# Antibody substitutions at a site on bacterial lysine--tRNA ligase

This site on bacterial lysine--tRNA ligase posed a mixed chemical problem. Acidic and basic side chains lay among proline, valine and aromatic residues, so an antibody had to cover nonpolar surface while accommodating charges of both signs.

Target sequence: MELQFVESSMIQAFGYDEKTETLLVIFNSGKTYQYSEVPKETYEGLLASDSKGSYMRNFVIDCYPYVLMKKR

Starting antibody Fv: VH: QVQLVQSGAEVKKPGASVKVSCKAFGYTFTRHAIHWVRQAPGQGLEWVGYIFPRRGRTDYAQKFQGRVTMTRDTSISTAYMELSRLRSDDTAVYYCARPSDYDYSSYFFQYWGQGTMVTVSS VL: DIQMTQSPSSVSASVGDRVTIACRASQSINDHLNWYQQRPGKAPQLLIYAADDLASGVPSRFSGSGSGTDFTLTINSLQPEDFATYYCQQIPNPPYTFGGGTKLEIK

Predicted structure:
Amino acid sequence: MELQFVESSMIQAFGYDEKTETLLVIFNSGKTYQYSEVPKETYEGLLASDSKGSYMRNFVIDCYPYVLMKKR
Amino acid sequence: QVQLVQSGAEVKKPGASVKVSCKAFGYTFTRHAIHWVRQAPGQGLEWVGYIFPRRGRTDYAQKFQGRVTMTRDTSISTAYMELSRLRSDDTAVYYCARPSDYDYSSYFFQYWGQGTMVTVSS
Amino acid sequence: DIQMTQSPSSVSASVGDRVTIACRASQSINDHLNWYQQRPGKAPQLLIYAADDLASGVPSRFSGSGSGTDFTLTINSLQPEDFATYYCQQIPNPPYTFGGGTKLEIK
């Protein structure tokens, strides 16, 4: 999974694995969330969006199952 | 206080359909999924599917694909599960459940409805 | 689909005993494993999430361990209120399968 680093008020980076339909999002808080069952078109929409924060709020947050990745 | 209140018990004949409701209280309904889990008498828990109310996204266990439909009405904070072509082995208590608050590090079913008994008998 | 196998299916024990319940996943689920307690006639309640994190209000006599495919729930010094059925559950990969359950009965 390759990370896309961005300038956003909400997120630092995101990456997508098409085989597993998994979206990984690193938030500006430092927390990393893994979202499941995310269609490729949702990832492509995030990639193409002008506002990553707005896209996240409308199309990802509250829309897919998730886990918070533990830090060490 | 988060609460999920389900519709009352149902008795149905084989081949009929049933629609169970789950009304949500105490949180913003569109911020969390509603999962459905059933339990046949004396048996274990079986995940049926979910709906995310914000955009209506659903996913169903393959066993129920084609027989189950999950919907919601955001104006009344209510989720629905409809199961068609009922058979006797669909007799179960059907629960709705809401996943964990976002301040937890993991995804689990934090709040559960009281359950709705659906009996399918000839 | 990930299969979740619980063992034993039932166990008889006395107040004060130590009980261990096992759960095995058919493929690795890392630490994405929940444990629920269900009392007769009641909805399940969360006990442990992320394999080893106790839910709020759960007594310290409950503990979880494991990662990958093999997980255990341990109850130290059983109390009368602990006689219930216990279920493991894998997440977040649908279907969110439960184990078959372990009924803990008073001896």

All structures were modelled, and each verdict on binding came from calculation rather than measurement. Residues are numbered sequentially along each chain. Antibody residues are marked heavy or light, and all others belong to the target. Each step was made on the baseline, the best design up to that point.

## The surface around target P65 and V67

Step 1, heavy Y107L, improved predicted binding and became the baseline. In CDR-H3, the tyrosine had rested against target P65 and Y66, whereas leucine touched only P65. Elsewhere, heavy D103 gained a salt bridge to K31 and a hydrogen bond to Y33, and heavy Y104 met V67, although heavy Y102, light P94 and light Y96 lost packing contacts. The smaller side chain may have let the loop settle differently.

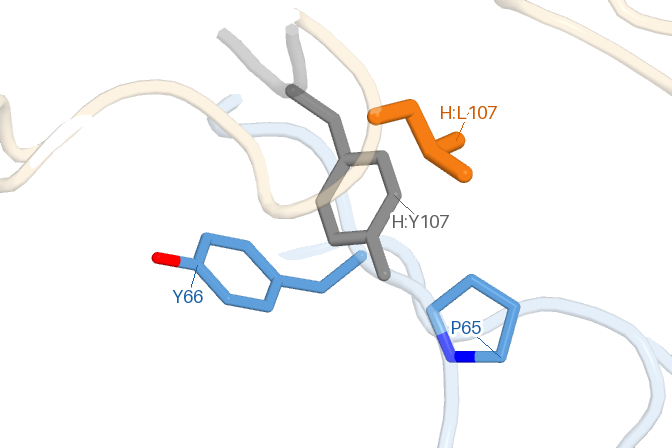
Heavy Y107L beside target P65 and Y66, with the old side chain gray, the new one orange and target residues blue. Each close-up shows one of several predicted models, with close polar atoms joined by dashes; only those that persist from model to model count as bonds in the text.

In step 2, heavy F52T greatly reduced predicted binding. The CDR-H2 phenylalanine had lain across target D62, C63, Y64 and P65, and the variant could not be placed reliably. Threonine was probably too small to cover that stretch.

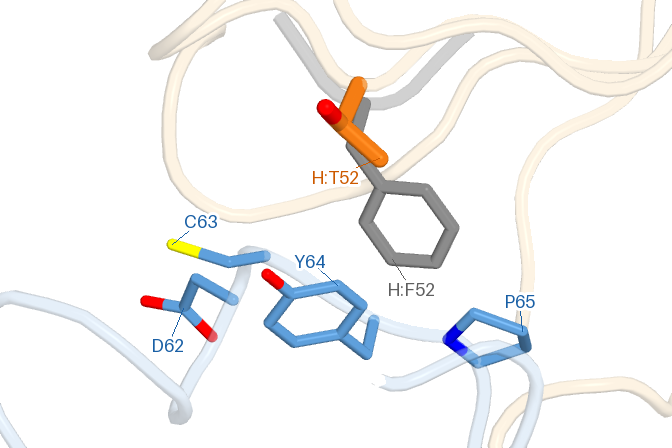
Heavy F52T laid onto the earlier pose, with target D62, C63, Y64 and P65.

Light H32E, step 3, was far inferior by the score. The CDR-L1 histidine had touched target V67, while the glutamate variant gave no trustworthy binding geometry. A carboxylate may have been costly to bury beside valine.

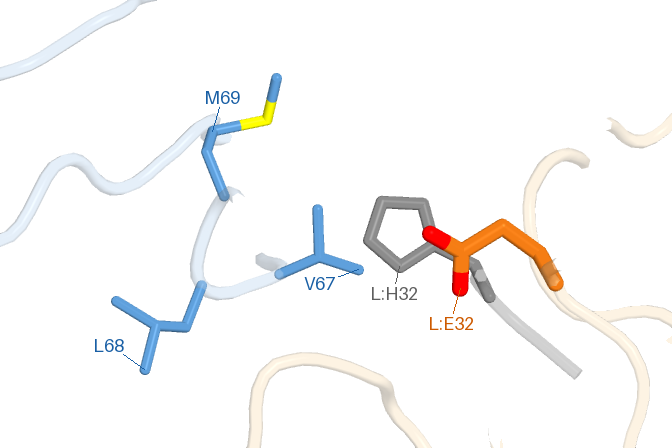
Light H32E near target V67, L68 and M69.

## CDR-H3 along the target strand

Step 4 combined heavy Y104D + heavy S106L, and predicted affinity was much lower. The original residues had formed backbone-to-backbone hydrogen bonds with target L68 and Y66, respectively, and had packed against V67 and Y66. The variant's placement was uncertain. Disrupted strand pairing was plausible, but neither substitution could be blamed alone.

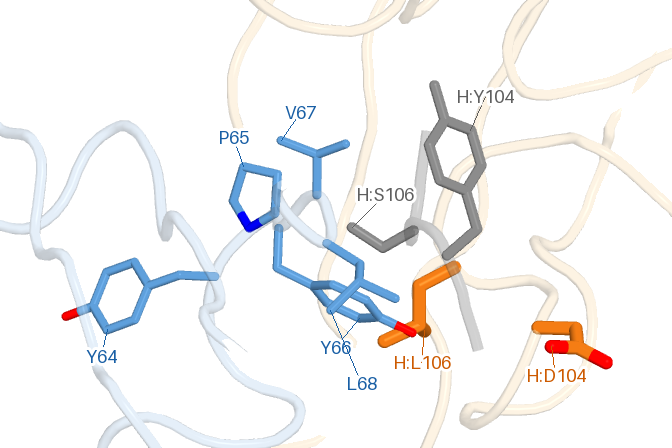
Heavy Y104D + heavy S106L laid onto the earlier pose, along target Y64 to L68.

With heavy S105N in step 5, predicted binding was sharply reduced. Serine had hydrogen-bonded to the backbone of target Y66 and touched V67. Asparagine kept only the V67 contact, and neighbouring heavy Y104 lost its own. The longer amide apparently could not reproduce the hydroxyl's geometry.

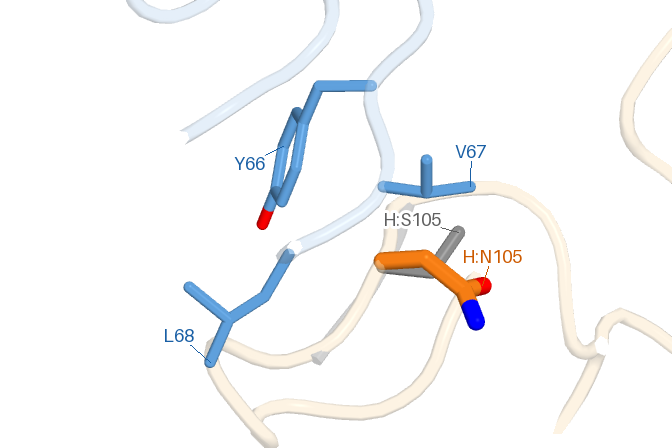
Heavy S105N beside target Y66, V67 and L68.

Step 6, heavy Y104M, was expected to reduce affinity. Methionine preserved the backbone bond with target L68 but leaned against that residue instead of V67. Hydrogen bonds to Y33 and K70 appeared elsewhere, while heavy R57 lost its salt bridge to E37. Backbone pairing alone seemed insufficient to make up for the ring.

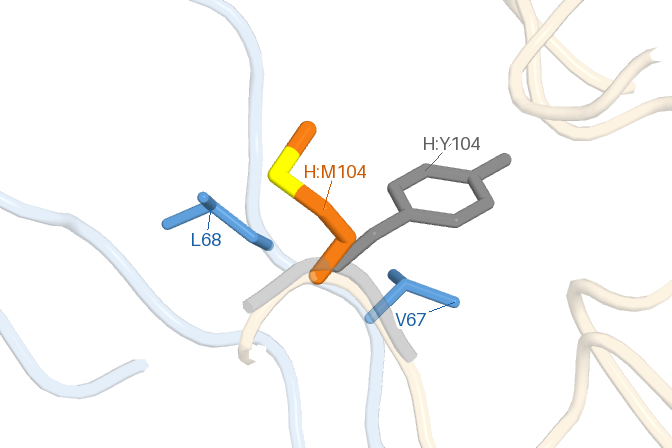
Heavy Y104M with target V67 and L68.

Heavy S105T + light I91L, step 7, gave much lower predicted affinity. The serine had bonded to the target Y66 backbone, while light I91 had only grazed V67. No dependable complex emerged. Threonine's extra methyl may have crowded the strand, although the two substitutions were not separated.

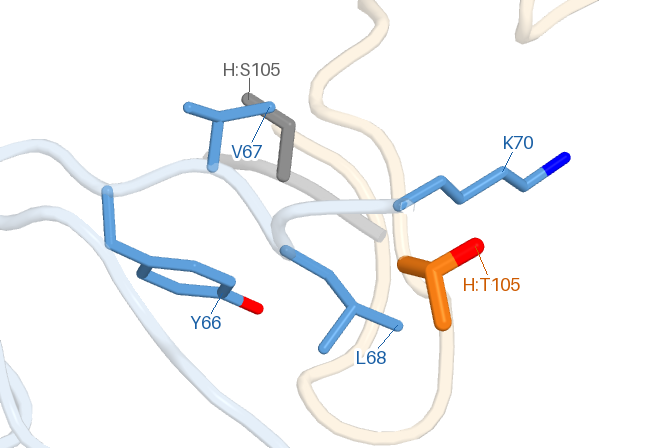
Heavy S105T laid onto the earlier pose, near target Y66, V67, L68 and K70.

## CDR-H2 and CDR-H3 from target N58 to V67

In step 8, heavy F52R was far inferior by the score. The ring's broad contact with target D62 through P65 gave way to a model with no reliable placement. A flexible, charged side chain was presumably a poor replacement for a flat nonpolar face, even near acidic D62.

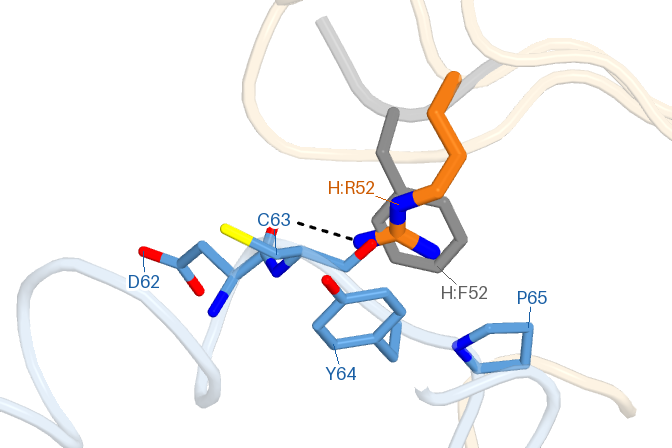
Heavy F52R facing target D62 to P65.

Predicted binding was also greatly reduced by heavy R55D in step 9. Arginine had hydrogen-bonded to the backbone of target N58 and lain against F59 and C63, whereas aspartate made no lasting contact. Heavy R54 and heavy R57 both switched backbone partners. Aspartate probably lacked the reach, and its charge may have been unwelcome near D62.

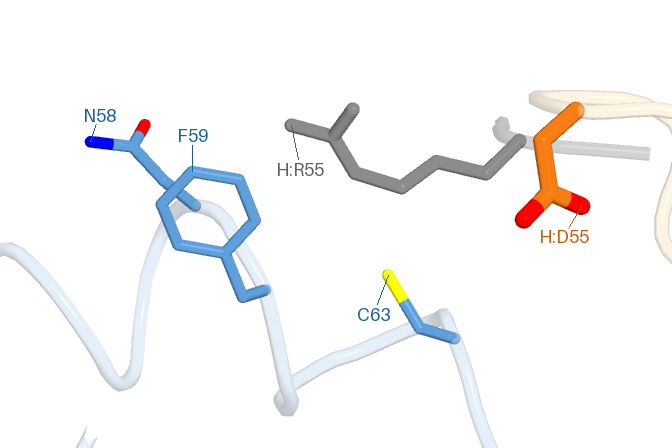
Heavy R55D with target N58, F59 and C63.

Step 10, heavy S105I, left predicted affinity much lower. Isoleucine had no hydroxyl to offer the target Y66 backbone, and the variant's position was unresolved. Together with the asparagine and threonine variants, this suggested a tight space suited to serine.

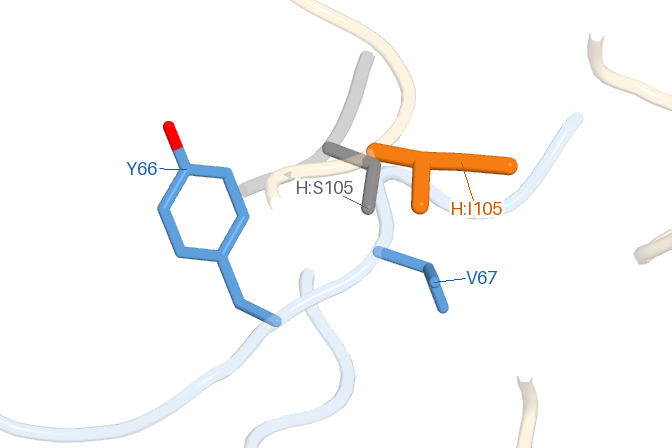
Heavy S105I beside target Y66 and V67.

Heavy Y102Q, step 11, was expected to enhance affinity and was carried forward. The tyrosine had only brushed target Y66 in the baseline, and glutamine had no consistent partner. The contacts did not explain the gain.

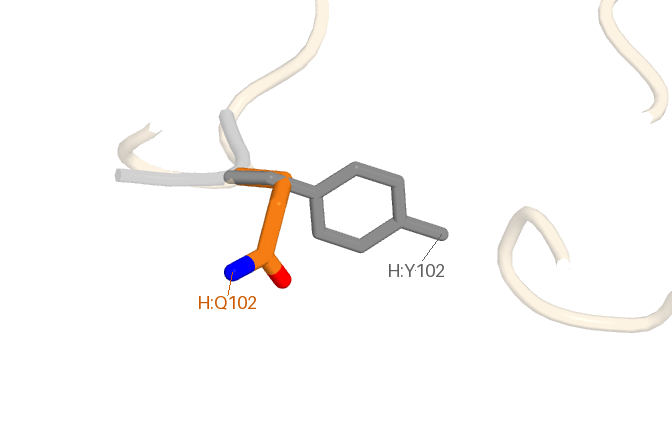
Heavy Y102Q, with no target residue close enough to be drawn.

## Around target E37 and D62

Step 12 paired heavy R54K + heavy D59S, and predicted binding improved, so both entered the baseline. Lysine kept arginine's contacts with the backbone of target R57 and with C63, adding a hydrogen bond to the I61 backbone and packing against D62. Serine replaced a carboxylate close to target E37 with a hydroxyl that bonded to it. Heavy R57 also reached P39, and light H32 reached M69. Relief of charge repulsion was a reasonable explanation, but neither substitution was tested alone.

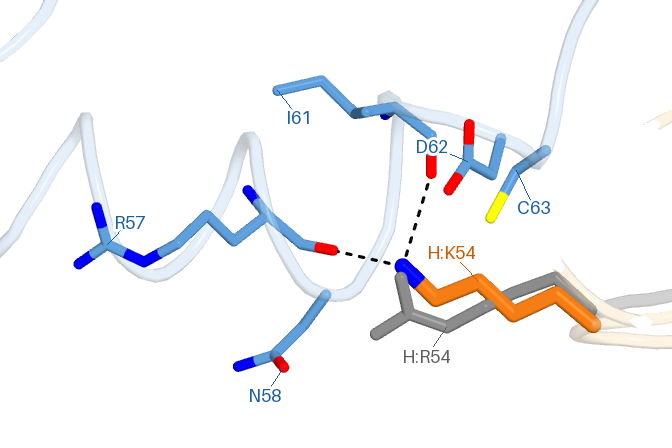
Heavy R54K among target R57, N58, I61, D62 and C63.

For heavy F52Q in step 13, predicted affinity was far lower. Glutamine hydrogen-bonded to the target D62 backbone and still touched D62 and C63, but it lost Y64 and P65. Heavy R57 regained its salt bridge to E37, while several packing contacts elsewhere disappeared. The polar gains apparently did not repay the lost coverage.

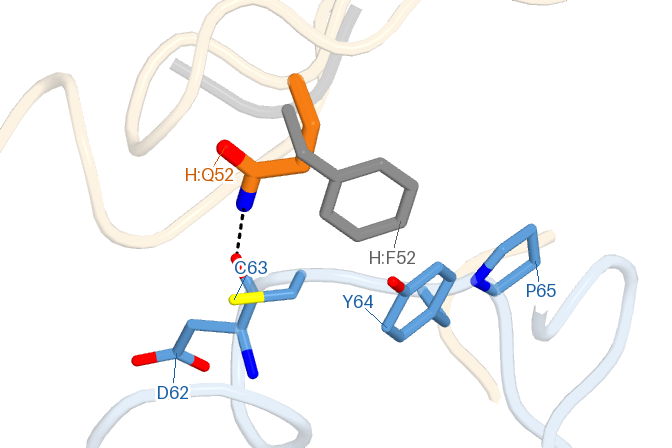
Heavy F52Q against target D62 to P65.

Step 14, heavy F52R + light D31Q, strongly reduced predicted binding. Arginine likewise bonded to the target D62 backbone and gave up Y64 and P65. Light Q31 stayed against K70 without aspartate's salt bridge, and heavy R31 lost its bridge to D62. Given step 8, heavy F52R could have sufficed for the decline, leaving the effect of light D31Q unknown.

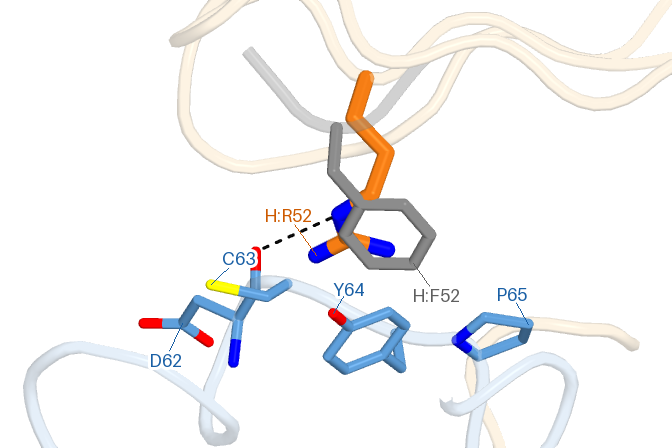
Heavy F52R with target D62, C63, Y64 and P65.

## CDR-H3 near target P65 and K31

Heavy L107Y, step 15, restored the starting residue and was inferior by the score. Both side chains touched target P65, and the only contact lost was between heavy R57 and P39. The result agreed with step 1, though the contacts said little about why leucine was preferred.

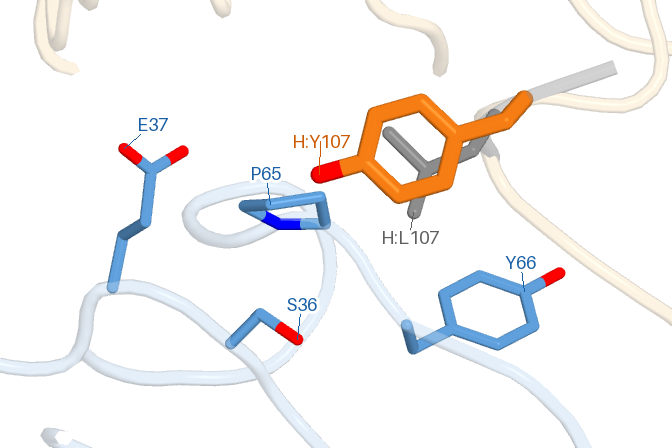
Heavy L107Y near target S36, E37, P65 and Y66.

Predicted binding was essentially unchanged by heavy D103S in step 16, and the baseline kept aspartate. Serine gave up the salt bridge to target K31 and the packing against Y33, leaving a backbone-mediated hydrogen bond with Y33. Some packing elsewhere also lapsed. The salt bridge therefore seemed to contribute little net benefit.

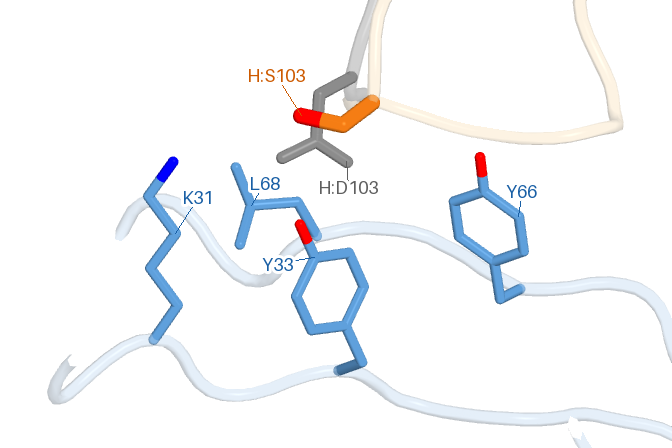
Heavy D103S with target K31, Y33, Y66 and L68.

Step 17, heavy S59N + heavy D103Y, was expected to reduce affinity greatly. Asparagine preserved the hydrogen bond to target E37, but tyrosine held neither K31 nor Y33, and light H32 lost V67 and M69. Since serine had been tolerated at heavy 103, tyrosine's bulk was a possible cause, though heavy S59N could not be excluded.

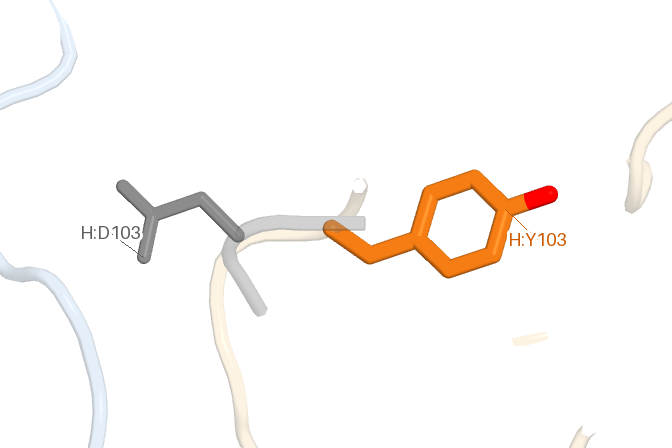
Heavy D103Y, with the old binder laid onto the new pose and no target residue near enough to be drawn.

## The whole interface

The best design carried heavy Y107L + heavy Y102Q + heavy R54K + heavy D59S. Its predicted binding was far better than that of the start, and its interface was modelled with confidence.

Final antibody Fv: VH: QVQLVQSGAEVKKPGASVKVSCKAFGYTFTRHAIHWVRQAPGQGLEWVGYIFPKRGRTSYAQKFQGRVTMTRDTSISTAYMELSRLRSDDTAVYYCARPSDQDYSSLFFQYWGQGTMVTVSS VL: DIQMTQSPSSVSASVGDRVTIACRASQSINDHLNWYQQRPGKAPQLLIYAADDLASGVPSRFSGSGSGTDFTLTINSLQPEDFATYYCQQIPNPPYTFGGGTKLEIK

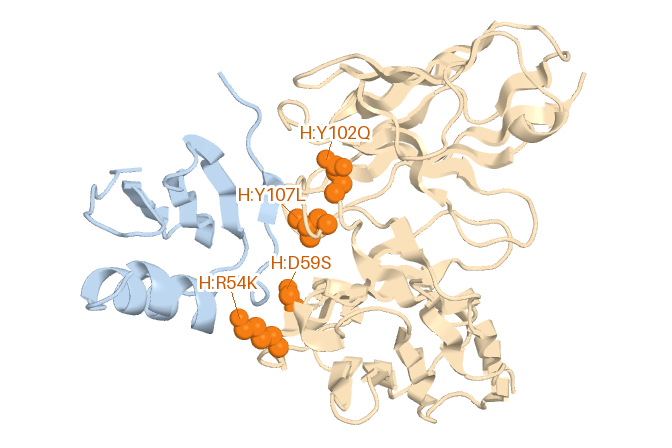
The final complex, with the target pale blue, the antibody pale orange and side chains that differ from the start as orange spheres.

The predictions favored an interface built on two regions. In CDR-H2, phenylalanine at heavy 52 covered target D62 through P65, flanked by long basic side chains at heavy 54 and 55. Lysine at heavy 54 was favored jointly with serine at heavy 59, a neutral partner for E37. In CDR-H3, heavy 104 to 106 followed the target strand from Y66 to L68, with tyrosine preferred at heavy 104 and serine at heavy 105. Leucine at heavy 107 suited P65, histidine at light 32 suited V67, and glutamine was preferred at heavy 102 without a clear contact.

The predictions argued against polar or charged replacements for the heavy 52 ring, anything larger than serine at heavy 105, and acids at heavy 55 or light 32. Keeping the nonpolar surface covered and the strand closely fitted appeared to matter more than keeping the salt bridge to target K31.